The binder covered a surface of its target, a bacterial DUF4440 domain-containing protein, made up of a helix, several strands and proline-rich loops.

Target sequence: MVSGRLDINAERARLLQRDAEWALAASEGRDLERILSFWTDDAVVLPPALPAIVGKAALRKYVESSLQIPGFRITWSSHEAVFSPDGQFAYLLGNNVVTMNGPDGVPVTAKGRAVTVWRRGADGEWRCAVDIWNAEPSA

Starting sequence of the 86-residue minibinder: DLKERIRAYRRKLSDEIYQKLFKELREVVERRFGIDVDDDIDLDELLEKLDDDQLEELEIFVGITAWFWRREEKEAEEEKRRRRRR

Co-folded model of the target and the binder:
């Protein structure tokens, strides 16, 4: 019983660290397999600009194509994690910053807000199953 | 269809911004896919050179870039209006 009981505070720390590691890998943009490893095999990604992207094969194209955009860089951080009662699912609330070159070649940034839904795998590893983000409203 | 979805982005951008995006599209097709692209190629001819996997990658590139540039264009116009009112 005790060995099967989840410590939600420990899992919160683990999940937030996992998300930070993902953000670092994505911001570096060098290790495609590592970036992809943070999603489940059947993940659904809902970016503001595109139809839904479903599954690892489509996500690979999404990441590869994003990295081809001149000046593209993304960073993010999550500030809240809310767990299901059994601790097997969680959603994170966070913010991202996307940079890419504008039409004149000058880097421009945009702020966004994100919700990610994570599943704890049988191996105890957290993977993102749903990933949605949109732009922050202008001030 | 996939080609038509890519063509639709042409209508979402000003003519000036679209021409800059199309220049980027030609560069991606040459660099990423290794396909020779004539300087005078039009969008329809460009799309006919691509297989379905390449079109999927190009749609992603175009969708993200167009969304971002359209947003940037609107914010620049709003900033100009605010300065004139001040």
């Amino acid at each position: 019983m005790v060995s099967g009981r989840l410590d939600i505070n420990a899992e919160r720390a683990r999940l937030l660290q996992r998300d930070a590691e993902w953000a670092l890998a994505a911001s570096e943009g060098r290790d495609l397999e590592r970036i992809l490893s943070f999603w489940t095999d059947d993940a659904v990604v809902l970016p503001p600009a595109l139809p839904a992207i479903v599954g690892k094969a489509a996500l690979r194209k999404y990441v590869e194509s994003s990295l081809q955009i001149p000046g593209f860089r993304i960073t993010w951080s999550s500030h809240e994690a809310v767990f299901s009662p059994d601790g097997q699912f969680a959603y994170l609330l966070g913010n991202n910053v996307v940079t890419m070159n504008g039409p004149d070649g000058v880097p421009v940034t945009a702020k966004g807000r994100a919700v990610t839904v994570w599943r704890r795998g049988a191996d105890g590893e957290w993977r993102c199953a749903v990933d949605i983000w949109n732009a922050e409203p202008s001030a | 269809d996939l080609k038509e979805r890519i063509r639709a982005y042409r209508r979402k951008l000003s003519d000036e911004i679209y021409q800059k995006l199309f220049k980027e599209l030609r560069e991606v097709v040459e660099r990423r896919f290794g396909i020779d692209v004539d300087d005078d190629i039009d969008l329809d001819e460009l799309l006919e050179k691509l297989d379905d996997d390449q079109l999927e990658e190009l749609e992603i590139f175009v969708g993200i870039t167009a969304w971002f540039w359209r947003r940037e264009e609107k914010e620049a116009e709003e900033e100009k209006r605010r300065r004139r009112r001040r």

The target's helix presented charged Lys61 and Glu64 alongside Tyr62, Ser65 and Gln68. Its strands offered largely nonpolar side chains, including Val98, Met100, Val108 and Ala110, and its loops added Pro48, Leu50, Pro70 and Pro103. The binder met this surface mainly with its fourth helix.

All structures and binding outcomes here were predictions, with no measured affinities behind them. Each mutant was made from, and compared with, the current lead, initially the starting design.

## Mutant 1: K20D and E75Y

The binder's Lys20 lay against target Pro103, and its Glu75 hydrogen-bonded to target Ser138. With both replaced, predicted affinity was lower. Asp20 still met Pro103, while Tyr75 rested on Ser138 without the hydrogen bond. Either the charge reversal or the lost bond could have been responsible.

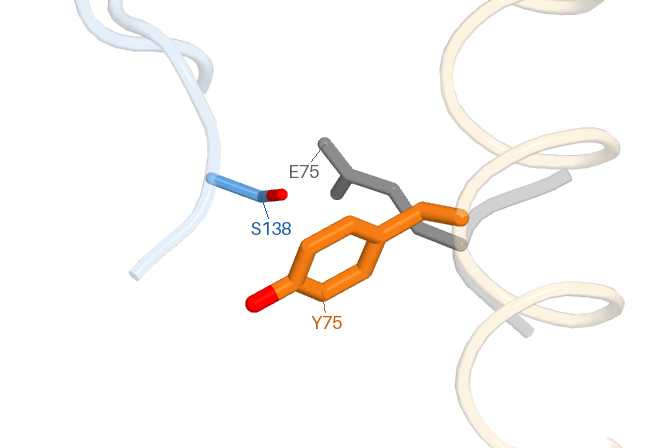
E75Y beside target Ser138, with the old side chain in gray, the new one in orange and the target in blue. Throughout, dashed lines are the polar contacts of just the one model drawn; the text goes by what most predictions agree on, which may be fewer bonds.

## Mutant 2: R32N and W69V

The binder's Arg32 formed a salt bridge with target Glu64 and touched Gln68. Its Trp69 covered target Gly102 and Pro103 and hydrogen-bonded to the Asn101 backbone. The pair was predicted to be very harmful. No reliable bound arrangement emerged, so the effects of losing the charge and the ring could not be separated.

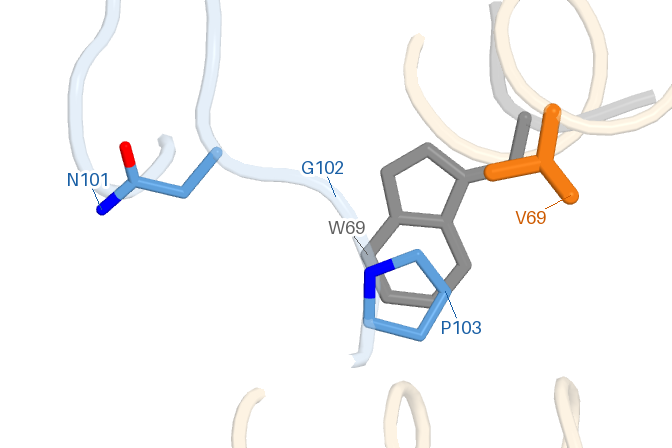
W69V with target Asn101, Gly102 and Pro103.

## Mutant 3: W67V and R71V

Binder Trp67 contacted target Pro48, Ala49 and Ala135, while binder Arg71 touched Ala135 and hydrogen-bonded to the Glu136 backbone. The modelled interaction got weaker. Val67 reached only Ala49, and Val71 made no lasting contact. Valine is short and a poor helix former, and either trait may have mattered.

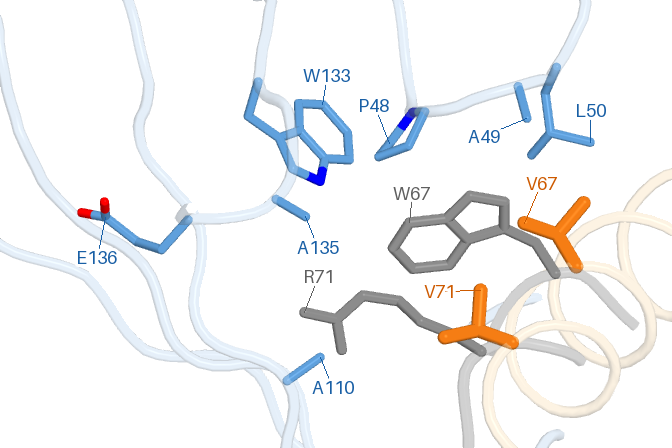
W67V and R71V near target Pro48, Ala49, Ala135 and Glu136.

## Mutant 4: E57D

The binder's Glu57 leaned on target Lys61, near the like-charged Glu64, and its backbone hydrogen-bonded to Ser65. Shortening it left predicted affinity about level. Asp57 made a hydrogen bond to Ser65 but no longer lay against Lys61 or close to Glu64, so gains and losses may have cancelled.

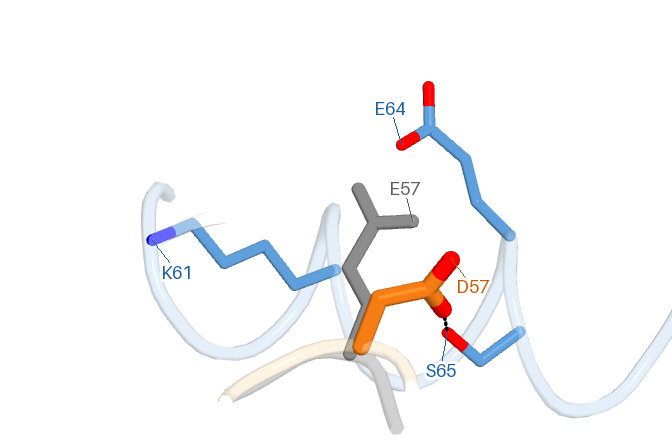
E57D with target Lys61, Glu64 and Ser65.

## Mutant 5: E57M and I60L

This mutant replaced Glu57, beside target Lys61, Glu64 and Ser65, and binder Ile60, which nestled among target Leu50, Lys61, Tyr62 and Ser65. Together the changes were predicted to be harmless. Met57 touched Lys61 and Glu64 and kept the backbone bond, while Leu60 retained only Lys61 and Tyr62. Relief of charge repulsion may have offset looser packing.

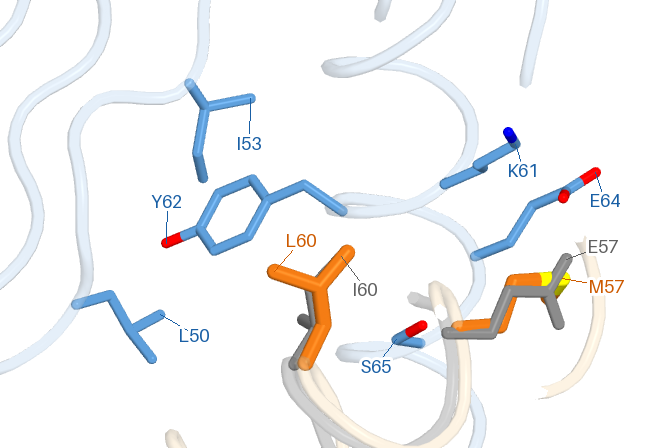
E57M and I60L near target Leu50, Lys61, Tyr62, Glu64 and Ser65.

## Mutant 6: W67A

The binder's Trp67, lying across target Pro48, Ala49 and Ala135, became alanine. By the score, little changed. Ala67 merely grazed Ala49, so the large ring apparently contributed less than its contacts suggested. This cast suspicion on R71V in mutant 3, although valine at 67 might behave differently from helix-friendly alanine.

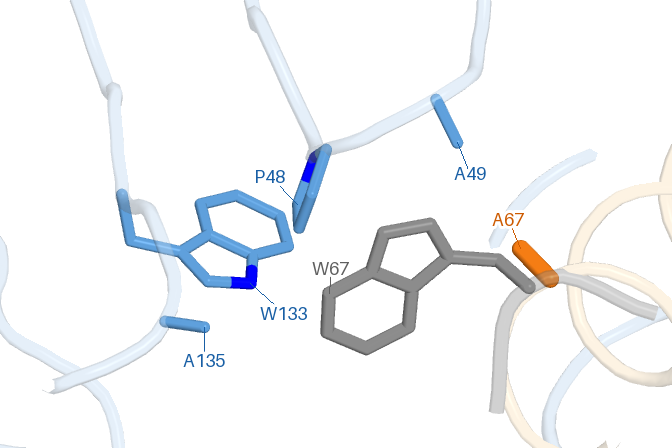
W67A with target Pro48, Ala49, Trp133 and Ala135.

## Mutant 7: K20M and E72R

Binder Lys20 touched target Pro103, and binder Glu72 touched target Val108. Replacing them was predicted to diminish binding. Met20 and Arg72 kept the same partners. The binder's Glu75 lost its bond to Ser138, but that also happened harmlessly in mutant 4, so the contacts did not explain the result.

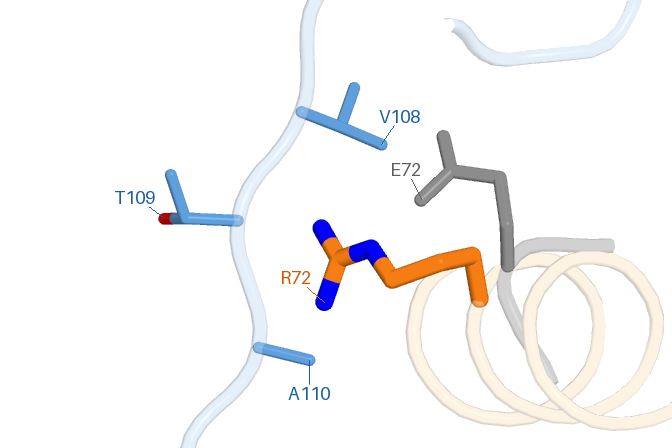
E72R with target Val108, Thr109 and Ala110.

## Mutant 8: W69N

Here the only change was to binder Trp69, which lay along the target from Asn101 to Pro103. Predicted affinity was far lower. Asn69 just brushed Pro103, and the binder's Ile64 slipped away from target Tyr62. Glycine and proline offer a surface well suited to a flat ring, which a small amide probably could not cover.

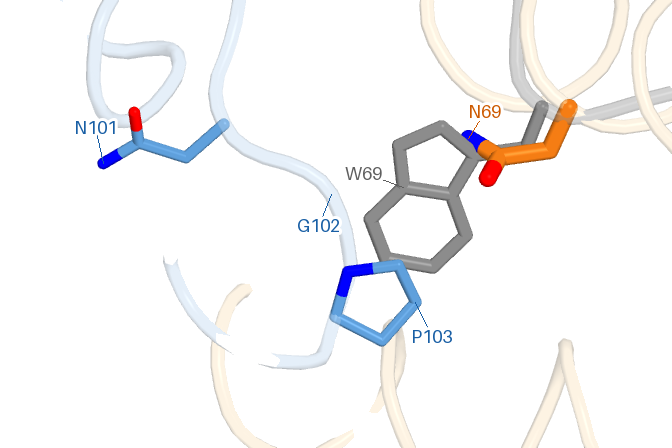
W69N with target Asn101, Gly102 and Pro103.

## Mutant 9: E56K

The binder's Glu56, which formed a salt bridge with target Lys61, had its charge reversed. The mutant was inferior by the score. Lys56 hardly reached Lys61, and an attraction had probably given way to repulsion.

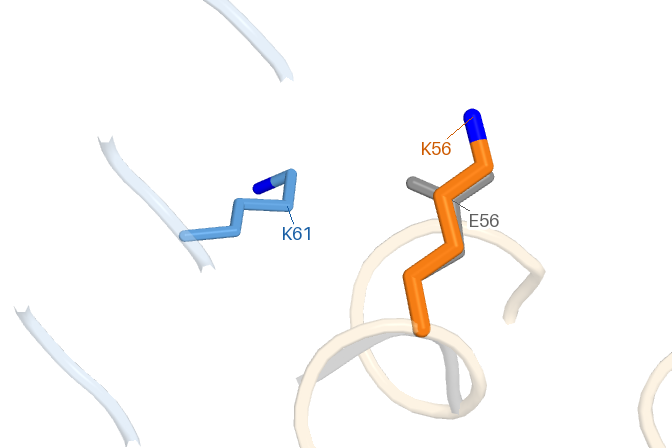
E56K with target Lys61.

## Mutant 10: W69S and E75R

Binder Trp69 had covered target Gly102 and Pro103, and binder Glu75 had bonded to target Ser138. With these changes, the modelled interaction got much weaker. Neither Ser69 nor Arg75 held a stable contact. Given mutant 8, losing the ring was the likelier cause, though it was not isolated here.

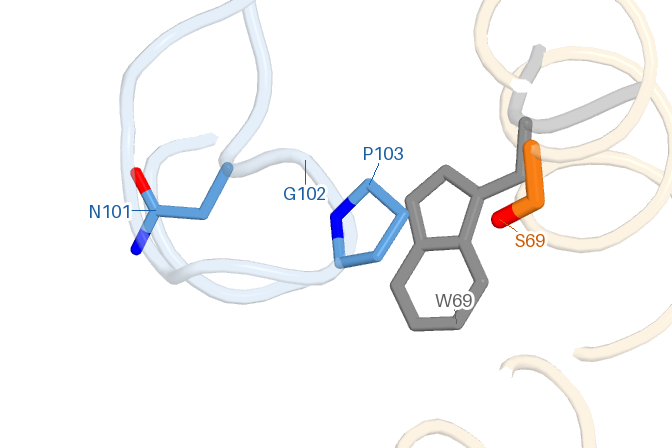
W69S with target Asn101, Gly102 and Pro103.

## Mutant 11: E78A

Binder Glu78, farther along the fourth helix, had no persistent contact with the target. Predicted affinity was essentially unchanged by its replacement. Ala78 made none either, consistent with a position outside the interface.

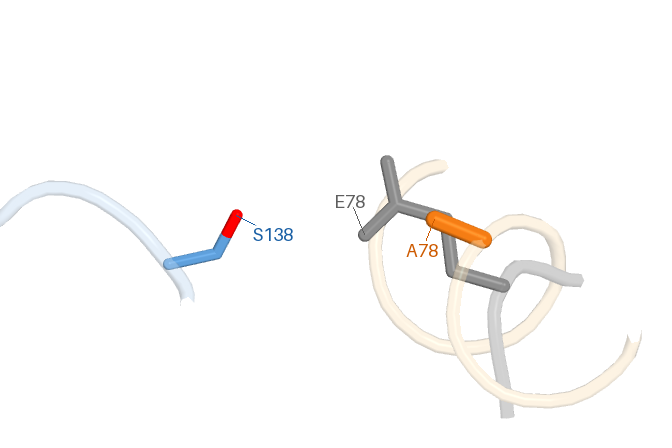
E78A with target Ser138.

## Mutant 12: E59P and R71F

The binder's Glu59 skimmed target Leu50, and its Arg71 met target Ala135 and the Glu136 backbone. The combination was predicted to diminish binding severely. The complex could not be modelled with confidence. Proline lacks the backbone hydrogen a helix needs and may have disrupted the main binding helix, but Phe71 could also have contributed.

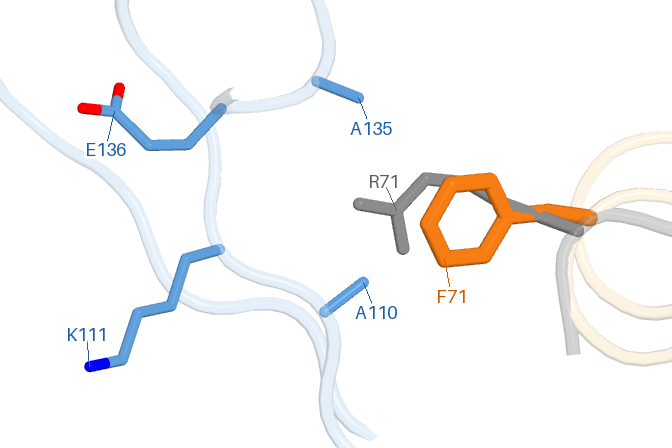
R71F with target Ala110, Lys111, Ala135 and Glu136.

## Mutant 13: W69Y

Tyrosine replaced the binder's Trp69, which touched target Gly102 and Pro103 and bonded to the Asn101 backbone. The change was predicted to be harmful, though less so than asparagine. Tyr69 kept Gly102 and Pro103 but lost the bond, and binder contacts with target Pro70, Thr109 and Ala135 disappeared. The ring probably preserved local packing while its hydroxyl may have fitted poorly.

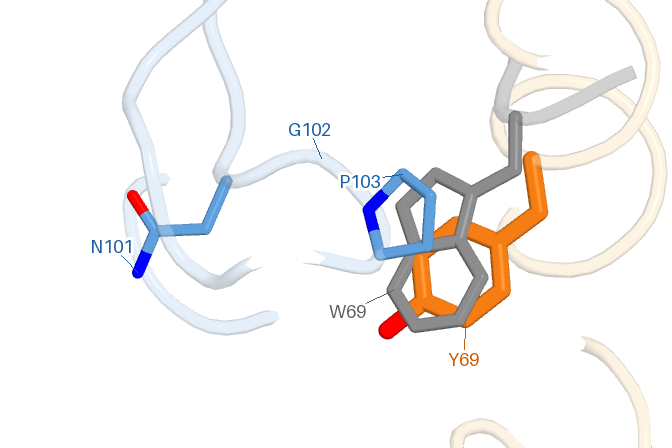
W69Y with target Asn101, Gly102 and Pro103.

## Mutant 14: F68M

Binder Phe68 sat on the target's strands, against Met100, Val108, Thr109 and Ala110. With methionine there, the modelled interaction got stronger, and this mutant became the current lead. Met68 kept those partners and also reached target Val98, while the binder's Trp67 and Arg71 gained contact with Ala110. A flexible nonpolar chain probably settled into this patch better than a rigid ring.

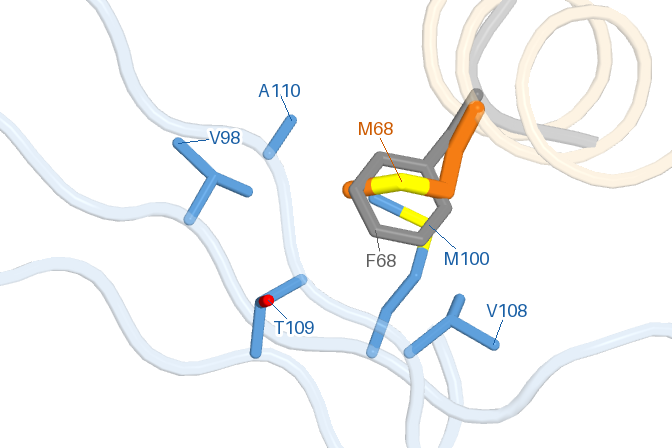
F68M with target Val98, Met100, Val108, Thr109 and Ala110.

## Mutant 15: W69F and E75K

In the current lead, Trp69 still met target Asn101, Gly102 and Pro103, but binder Glu75 no longer had a steady partner. The pair was predicted to boost binding, and both changes were carried forward with F68M.

Phe69 covered Gly102 and Pro103 without the Asn101 bond, showing that this bond was dispensable here. Lys75 lightly touched target Thr109, and the binder's Glu24 and Glu72 gained contacts with target Pro70 and Pro103, respectively. A compact nonpolar ring may have allowed a closer fit, but neither change was tested alone.

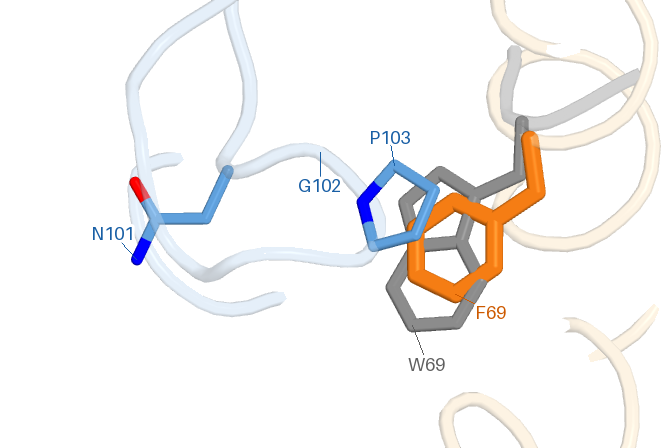
W69F with target Asn101, Gly102 and Pro103.

## Mutant 16: D15R

Asp15, in the binder's second helix, made no regular contact with the target. Reversing its charge was predicted to be harmless. Arg15 also stayed clear, which probably explained the indifference.

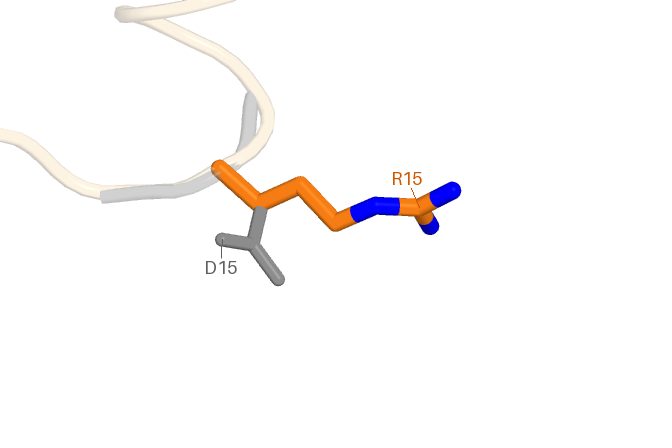
D15R, with no target residue close enough to be drawn.

## Mutant 17: E56N

The binder's Glu56, still salt-bridged to target Lys61, became a neutral amide. Predicted affinity was lower. Asn56 scarcely touched Lys61, and binder Glu57 lost its contact there too. Alongside E56K, this suggested that the acid itself mattered, beyond simply avoiding repulsion.

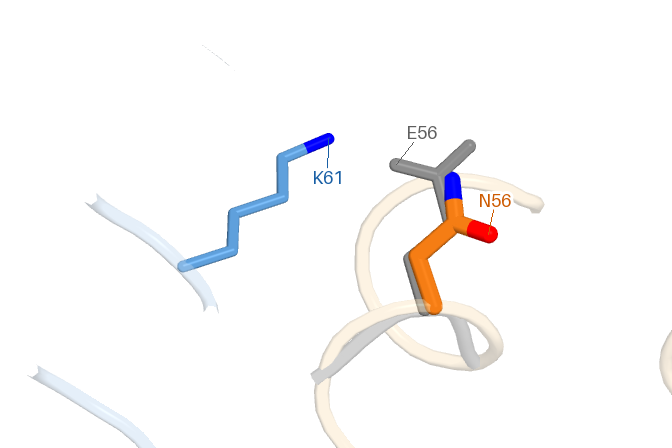
E56N with target Lys61.

## Mutant 18: F69Q

Binder Phe69, resting on target Gly102 and Pro103, became glutamine. This mutant was greatly inferior by the score. Gln69 retained only Pro103, and binder contacts with target Pro70, Met100 and the Gln68 backbone were lost. As with asparagine, a polar amide seemed a poor substitute for the ring.

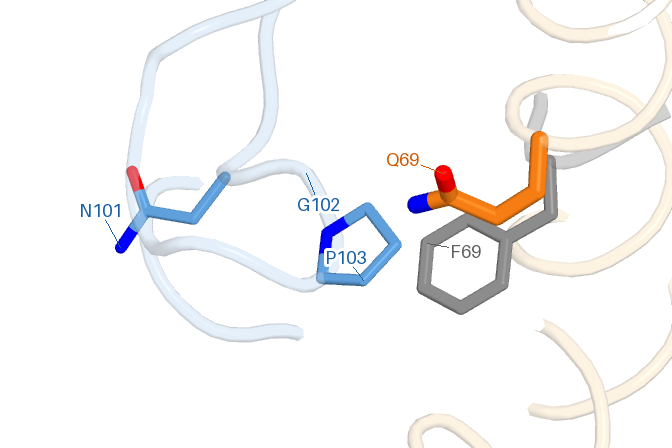
F69Q with target Asn101, Gly102 and Pro103.

## The final design

The best design overall was mutant 15, carrying F68M, W69F and E75K. Its predicted affinity was far higher than the starting design's, and its interface was modelled with confidence.

Final sequence: DLKERIRAYRRKLSDEIYQKLFKELREVVERRFGIDVDDDIDLDELLEKLDDDQLEELEIFVGITAWMFRREEKKAEEEKRRRRRR

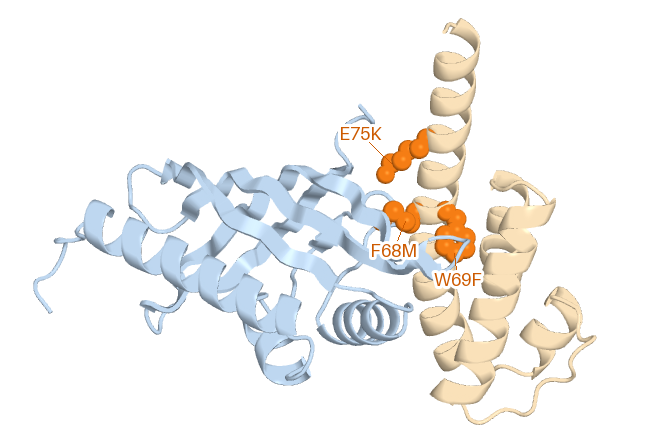
The final complex, with the target in pale blue, the binder in pale orange and the changed side chains as orange spheres.

## What this target wanted

The predictions favored an aromatic ring at binder position 69, over target Gly102 and Pro103. Phenylalanine, introduced with Lys75, or tryptophan served best. At 68, they favored flexible, nonpolar methionine against the target's strands, and at 56, an acid facing target Lys61.

The final model also kept nonpolar binder residues at 60, 61 and 64, over the area around target Leu50, Tyr62 and Ile69, plus salt bridges from binder Arg32 to target Glu64 and binder Asp53 to target Lys61. None of these was tested alone. Binder positions 15, 57, 67 and 78 tolerated at least some substitutions.

The predictions argued against small or polar side chains at 69 and against losing the acid at 56. Less firmly, because the evidence came from paired changes, they disfavored replacing the binder's Lys20, Arg32, Arg71 or Glu72, or putting proline into its main binding helix.